# Design review: a minibinder for an iron-only hydrogenase system regulator

The starting design is an 86-residue minibinder built from strands and loops. It has no reliably predicted position on its target, a bacterial iron-only hydrogenase system regulator (possibly one domain of it). All structures and binding effects here are computed, not measured.

Target sequence: MTTTIIGVTLENRVETAVEFQKLITKFGCEIRTRIGLHPSREDICLNRGIVLLEVNGEAELLKEELSKQWEIQTMEFEL

Starting design: GPDEVVLQNISIFSDDPTKPSIVIDKDGNAIVRVTINGKEEVFIRKKPGDLEVKTLKTKDGTYTIIVSRRVDKDGNIVIDIDIIKN

In silico complex, binder last:
Amino acid sequence: MTTTIIGVTLENRVETAVEFQKLITKFGCEIRTRIGLHPSREDICLNRGIVLLEVNGEAELLKEELSKQWEIQTMEFEL
Amino acid sequence: GPDEVVLQNISIFSDDPTKPSIVIDKDGNAIVRVTINGKEEVFIRKKPGDLEVKTLKTKDGTYTIIVSRRVDKDGNIVIDIDIIKN
């Protein structure tokens, strides 16, 4: 079984977070885990963060839709 | 059902402490409580669907909280929570 990890770089803005969450909710059946990675807590002025999405399977349509708006990187694991 | 696995995914874009909690009631509603700096906001997610956005004003700032409910391919209830300091 292939597990795909999609890394998404997002702006730390409400508008961006809402649009991102709307998209992944639409694809919610494909996504198991979502993990936010944030810069040091001492530097709350940073304007970007990373979200990791754990997807079981290939998730090709989700990757295509995400890449229209955000930078993505992917890793695939055979488990 | 009441024995279904509930997963929560929390993304926090600030350094303020938070204490989210999720309870599934007997009717299957997800009651999501988010507490920031002594102030609480409650979300009731009855069905998978659109997200809900609320603003919570505290003495240390204003926060936007985004909560959604979905079901993954294995049938798990997944609650996504985003907390952003404005």

Each trial changes the reference, the best design so far, and is compared with it. Changed residues always belong to the binder.

## Trial 1: V71->T, N76->M, D80->S

Together, V71->T in strand 6 and N76->M and D80->S in strand 7 are predicted to weaken binding. Neither design docks convincingly, so contacts cannot explain the decline. The start remains the reference.

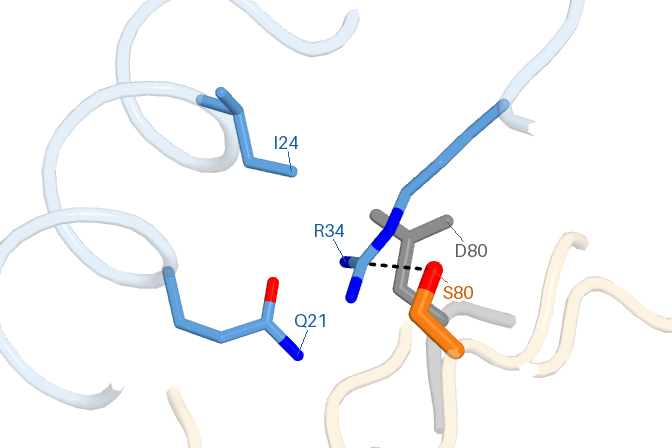
D80->S with target Q21, I24 and R34; close-ups show old side chains in gray, new ones in orange and target residues in blue. The close-ups each come from a single predicted structure, whose polar contacts are dashed; some don't hold up in repeat predictions, and the text doesn't count them.

## Trial 2: N9->D, R70->K, N76->M

The variant with N9->D, R70->K and N76->M underperforms in silico and is dropped. It adds an acid to strand 1, shortens a basic side chain in strand 6 and removes an amide from strand 7, but its placement stays uncertain.

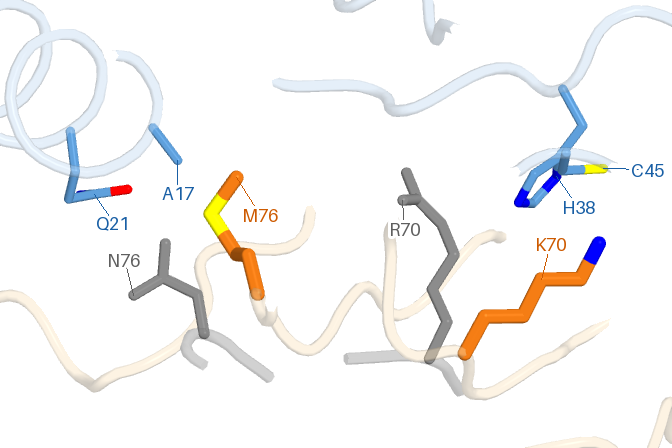
R70->K and N76->M with target A17, Q21, H38 and C45, the old binder overlaid on the new pose.

## Trial 3: L7->N, I10->V, I81->L

L7->N, I10->V and I81->L leave predicted binding about the same, so the reference stands. The variant can be placed, but L81 in strand 7 only grazes target R34, and neither strand 1 change makes a lasting contact.

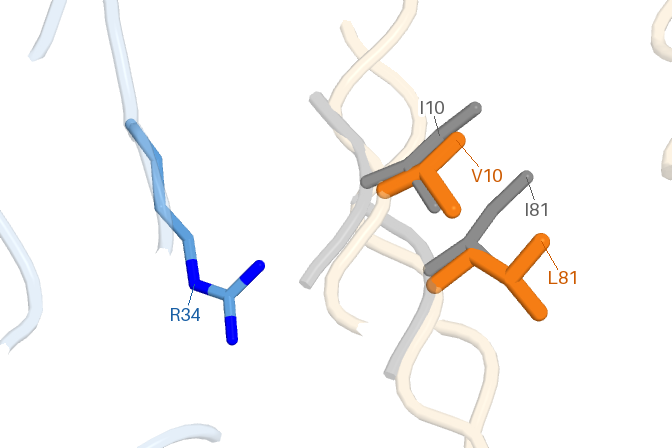
I10->V and I81->L with target R34.

## Trial 4: K73->M, D80->Y, N86->D

With K73->M, D80->Y and N86->D, expected affinity hardly moves. Two loop changes and a new aromatic ring in strand 7 leave the pose unresolved, and none is kept.

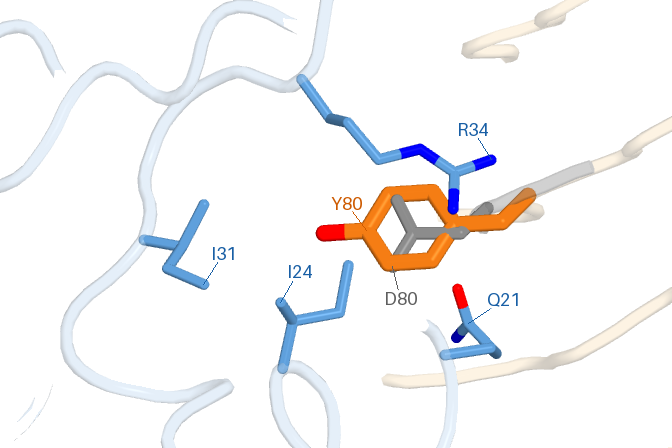
D80->Y with target Q21, I24, I31 and R34.

## Trial 5: L51->T, D72->G, N86->Q

L51->T, D72->G and N86->Q make the binder about as likely to bind as before, by the model. Trimming side chains in strands 5 and 6 and lengthening the last residue yields no dependable pose, and the reference holds.

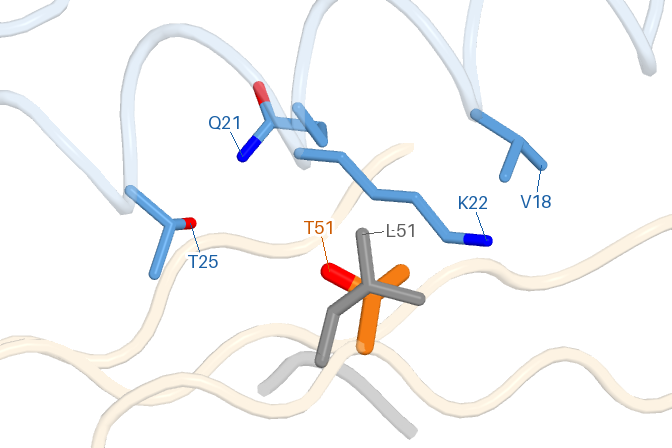
L51->T with target V18, Q21, K22 and T25.

## Trial 6: D15->L, D16->L, L51->M

Combining D15->L, D16->L and L51->M has little predicted effect on binding. The flexible M51 in strand 5 rests against target helix residues V18, Q21 and K22, while the loop leucines find no steady partner. These changes are set aside.

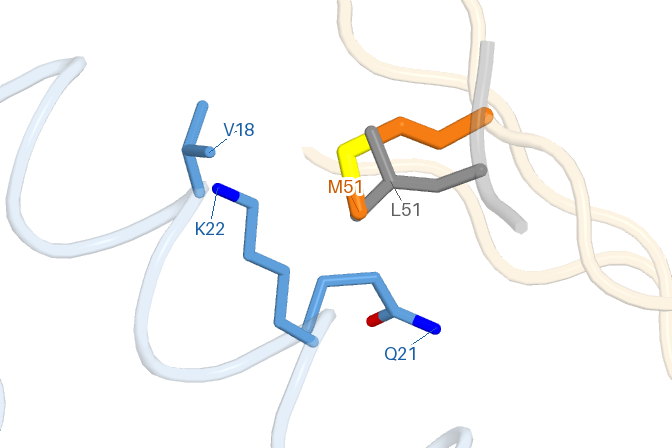
L51->M with target V18, Q21 and K22.

## Trial 7: T64->W

T64->W is expected to reduce affinity and is not kept. It puts a bulky ring in place of a small polar side chain in strand 6, but without a trustworthy pose the cause is unclear.

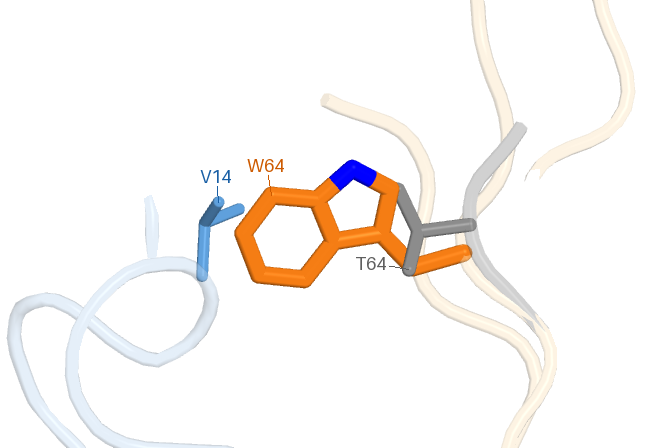
T64->W with target V14.

## Trial 8: S14->N, I66->T, D80->L

S14->N, I66->T and D80->L are predicted to destabilize the complex. Strand 6 loses a hydrophobic side chain and strand 7 gains one, with no settled interface to show what matters. The start is still the reference.

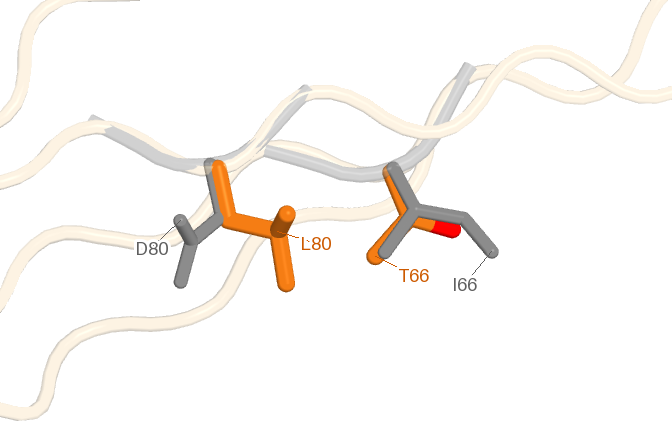
I66->T and D80->L, the old binder overlaid on the new pose, with no target residue close enough to draw.

## Trial 9: D72->Y

D72->Y is predicted to strengthen binding greatly and becomes the reference. The binder now has a defined pose, with Y72 in strand 6 lying against target C29, E30, I31 and R32 and hydrogen bonding to N56.

The ring probably supplies a broad packing surface, with a polar tip for N56. Removing an acid near target E30 may help too, but the glycine variant of trial 5 also removed it, alongside other changes, without gain.

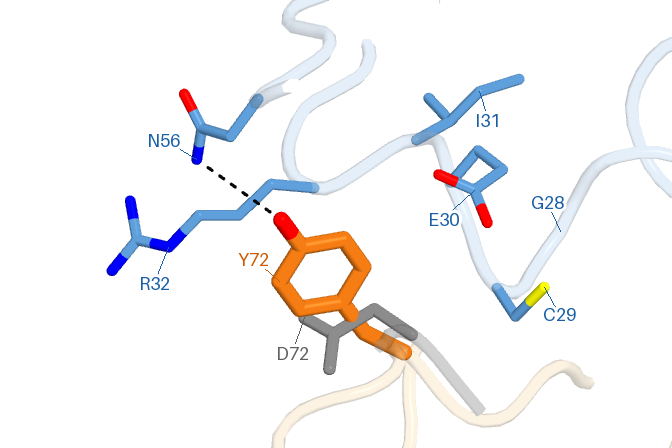
D72->Y with target G28, C29, E30, I31, R32 and N56.

## Trial 10: F13->Y, S68->T, D82->Y

With F13->Y, S68->T and D82->Y, the design is far less likely to bind, by the model, and is dropped. In the reference, binder F13 leans on target N12, S68 touches and hydrogen bonds to Q21, and D82 forms a salt bridge with R34. The variant loses its defined pose. Giving up the charge pair is a plausible cause, though the changes cannot be separated.

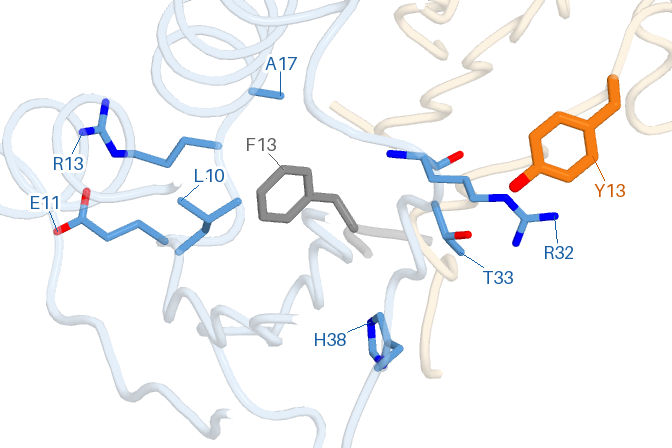
F13->Y with target L10, E11, R13, A17, R32, T33 and H38, the variant overlaid on the earlier pose.

## Trial 11: N9->H, F13->N, S68->A

N9->H, F13->N and S68->A outperform the reference in silico, and all are carried forward. H9 in strand 1 brushes target G36, where asparagine had no steady contact, and loop residue 13 lets go of target N12. A68 in strand 6 stays against Q21 without the serine's hydrogen bond.

Elsewhere, binder V53 gains contact with target V18 and I66 with Q21, while T64 leaves V14. The binder may be reseating on the helix. No single change earns the credit, but the phenylalanine contact and serine hydrogen bond both appear dispensable.

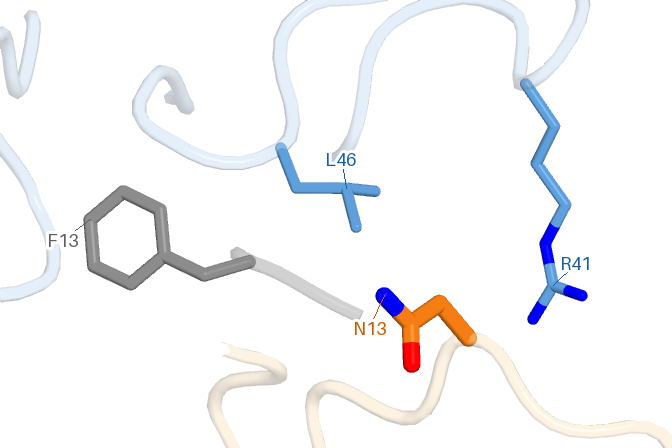
F13->N with target R41 and L46, the old binder overlaid on the new pose.

## Trial 12: E4->V, T18->V, N86->D

Expected affinity is essentially unchanged by E4->V, T18->V and N86->D, which are not kept. Binder positions 4 and 18 stay off the interface, and residue 86 skims target V14 as either amide or acid. Binder H9 picks up target T33 without evident benefit.

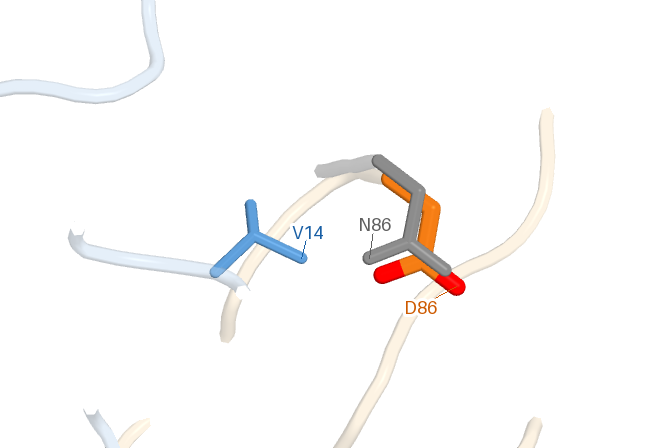
N86->D with target V14.

## Trial 13: I12->K, S14->K, Y72->M

I12->K, S14->K and Y72->M are predicted to destabilize the complex severely, so the reference stands. M72 covers the same target stretch as tyrosine, C29 to R32, but loses the hydrogen bond to N56. Binder K73 also loses its bond to the N56 backbone, while settling against C29 and E30.

This suggests that hydrophobic bulk at 72 is not enough. The lysines may share the blame: K12 replaces a hydrophobic strand residue and only grazes target H38 and S40, and K14 finds no partner.

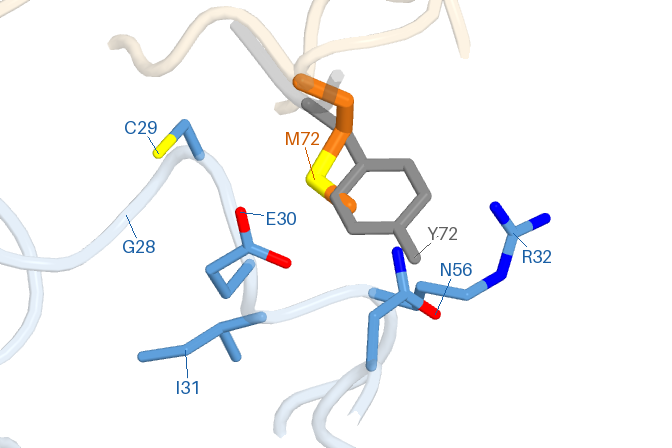
Y72->M with target G28, C29, E30, I31, R32 and N56.

## Trial 14: I66->F, D82->T, I83->Y

The combination of I66->F, D82->T and I83->Y underperforms badly in silico and is discarded. Binder D82 formed salt bridges with target R13 and R34, whereas neutral T82 only hydrogen bonds to R34. F66 meets the same helix residues as isoleucine, A17, V18 and Q21, and Y83 loses a faint contact with R13.

Binder I10 gains target R34 and I35, while V53 leaves V18. As in trial 10, losing the acid at 82 is a likely cause, though not an isolated one.

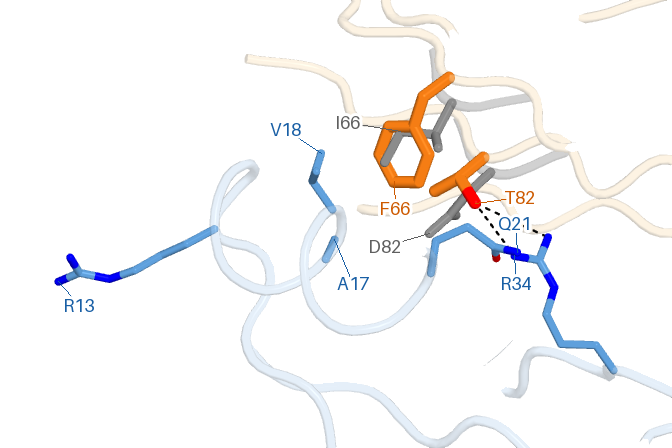
I66->F and D82->T with target R13, A17, V18, Q21 and R34.

## Trial 15: R70->Q

R70->Q is expected to reduce affinity sharply and is not kept. Binder R70 in strand 6 lies against target G28 and I31 and hydrogen bonds to their backbones. With glutamine, the pose becomes uncertain. Arginine's reach and multiple donors probably suit the backbone carbonyls at this helix end better than a shorter, neutral amide does.

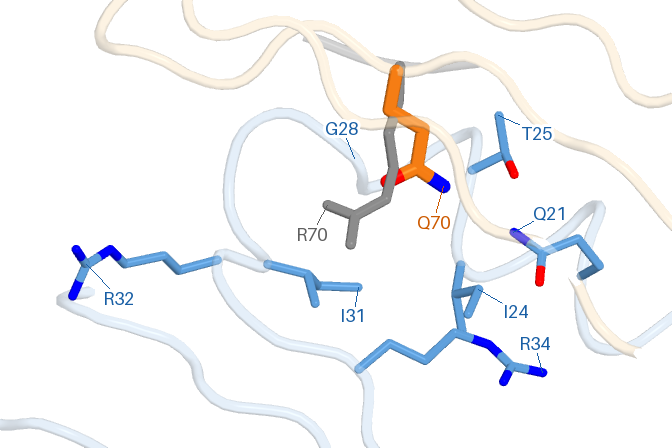
R70->Q with target Q21, I24, T25, G28, I31, R32 and R34, the variant overlaid on the earlier pose.

## Trial 16: P20->A, I22->V, Y63->F

P20->A, I22->V and Y63->F are predicted to strengthen binding and are carried forward. None of these positions, in strands 2 and 6, holds a steady target contact before or after. Elsewhere, binder H9 gains contact with target T33 and a backbone hydrogen bond to R34, and T64 returns to V14, while V53 leaves V18. The effect is probably indirect, perhaps because replacing a strand proline lets the sheet adjust.

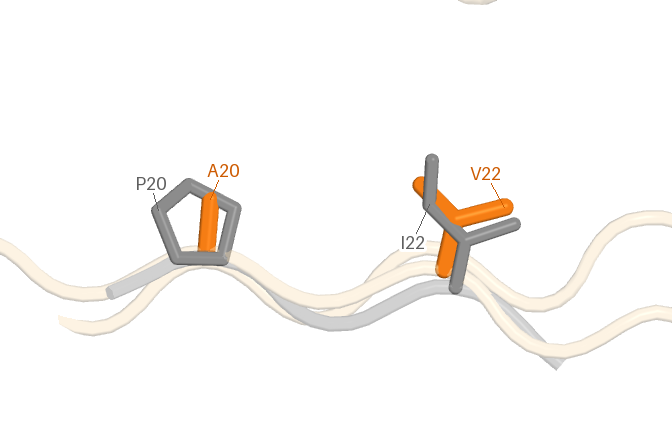
P20->A and I22->V, with no target residue close enough to draw.

## The resulting design

The best design comes from trial 16 and carries N9->H, F13->N, P20->A, I22->V, Y63->F, S68->A and D72->Y. Its interface is confidently modelled, and it is far more likely to bind than the start, by the model.

Final design: GPDEVVLQHISINSDDPTKASVVIDKDGNAIVRVTINGKEEVFIRKKPGDLEVKTLKTKDGTFTIIVARRVYKDGNIVIDIDIIKN

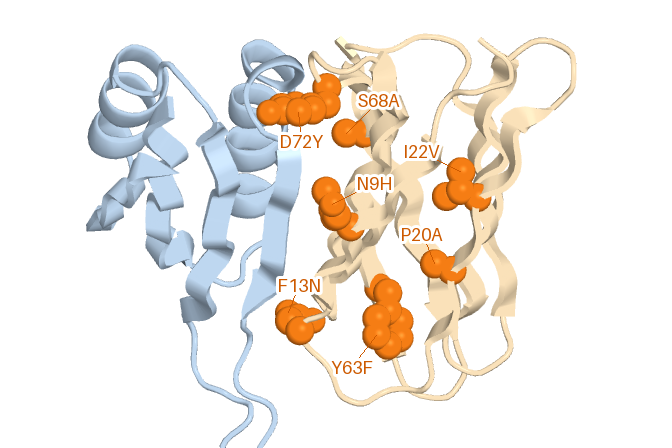
The whole final complex, with the target pale blue, the binder pale orange and side chains that differ from the start as orange spheres.

## What this target wants

The predictions favor a sheet laid along the target helix and anchored near its end. The best-supported anchors, each tested alone, are binder Y72, an aromatic ring against target C29 to R32 that hydrogen bonds to N56, and R70, a long donor reaching the G28 and I31 backbones. Beside them, binder K73 pairs with target E30 and hydrogen bonds to the C29 and N56 backbones.

At target R34, the model appears to favor an acid at binder position 82, supported by backbone hydrogen bonds from H9 and I81. Binder D80 touches R34 and hydrogen bonds to Q21. Small or aliphatic binder side chains cover the helix: T64 and I84 at V14, I66 at A17 and V18, A68 at Q21, and L51 at Q21 and K22.

The predictions argue against glutamine at 70 and tryptophan at 64, though the latter was tried only before a pose emerged. On evidence from combined changes, they also discourage giving up the tyrosine at 72 or the negative charge at 82.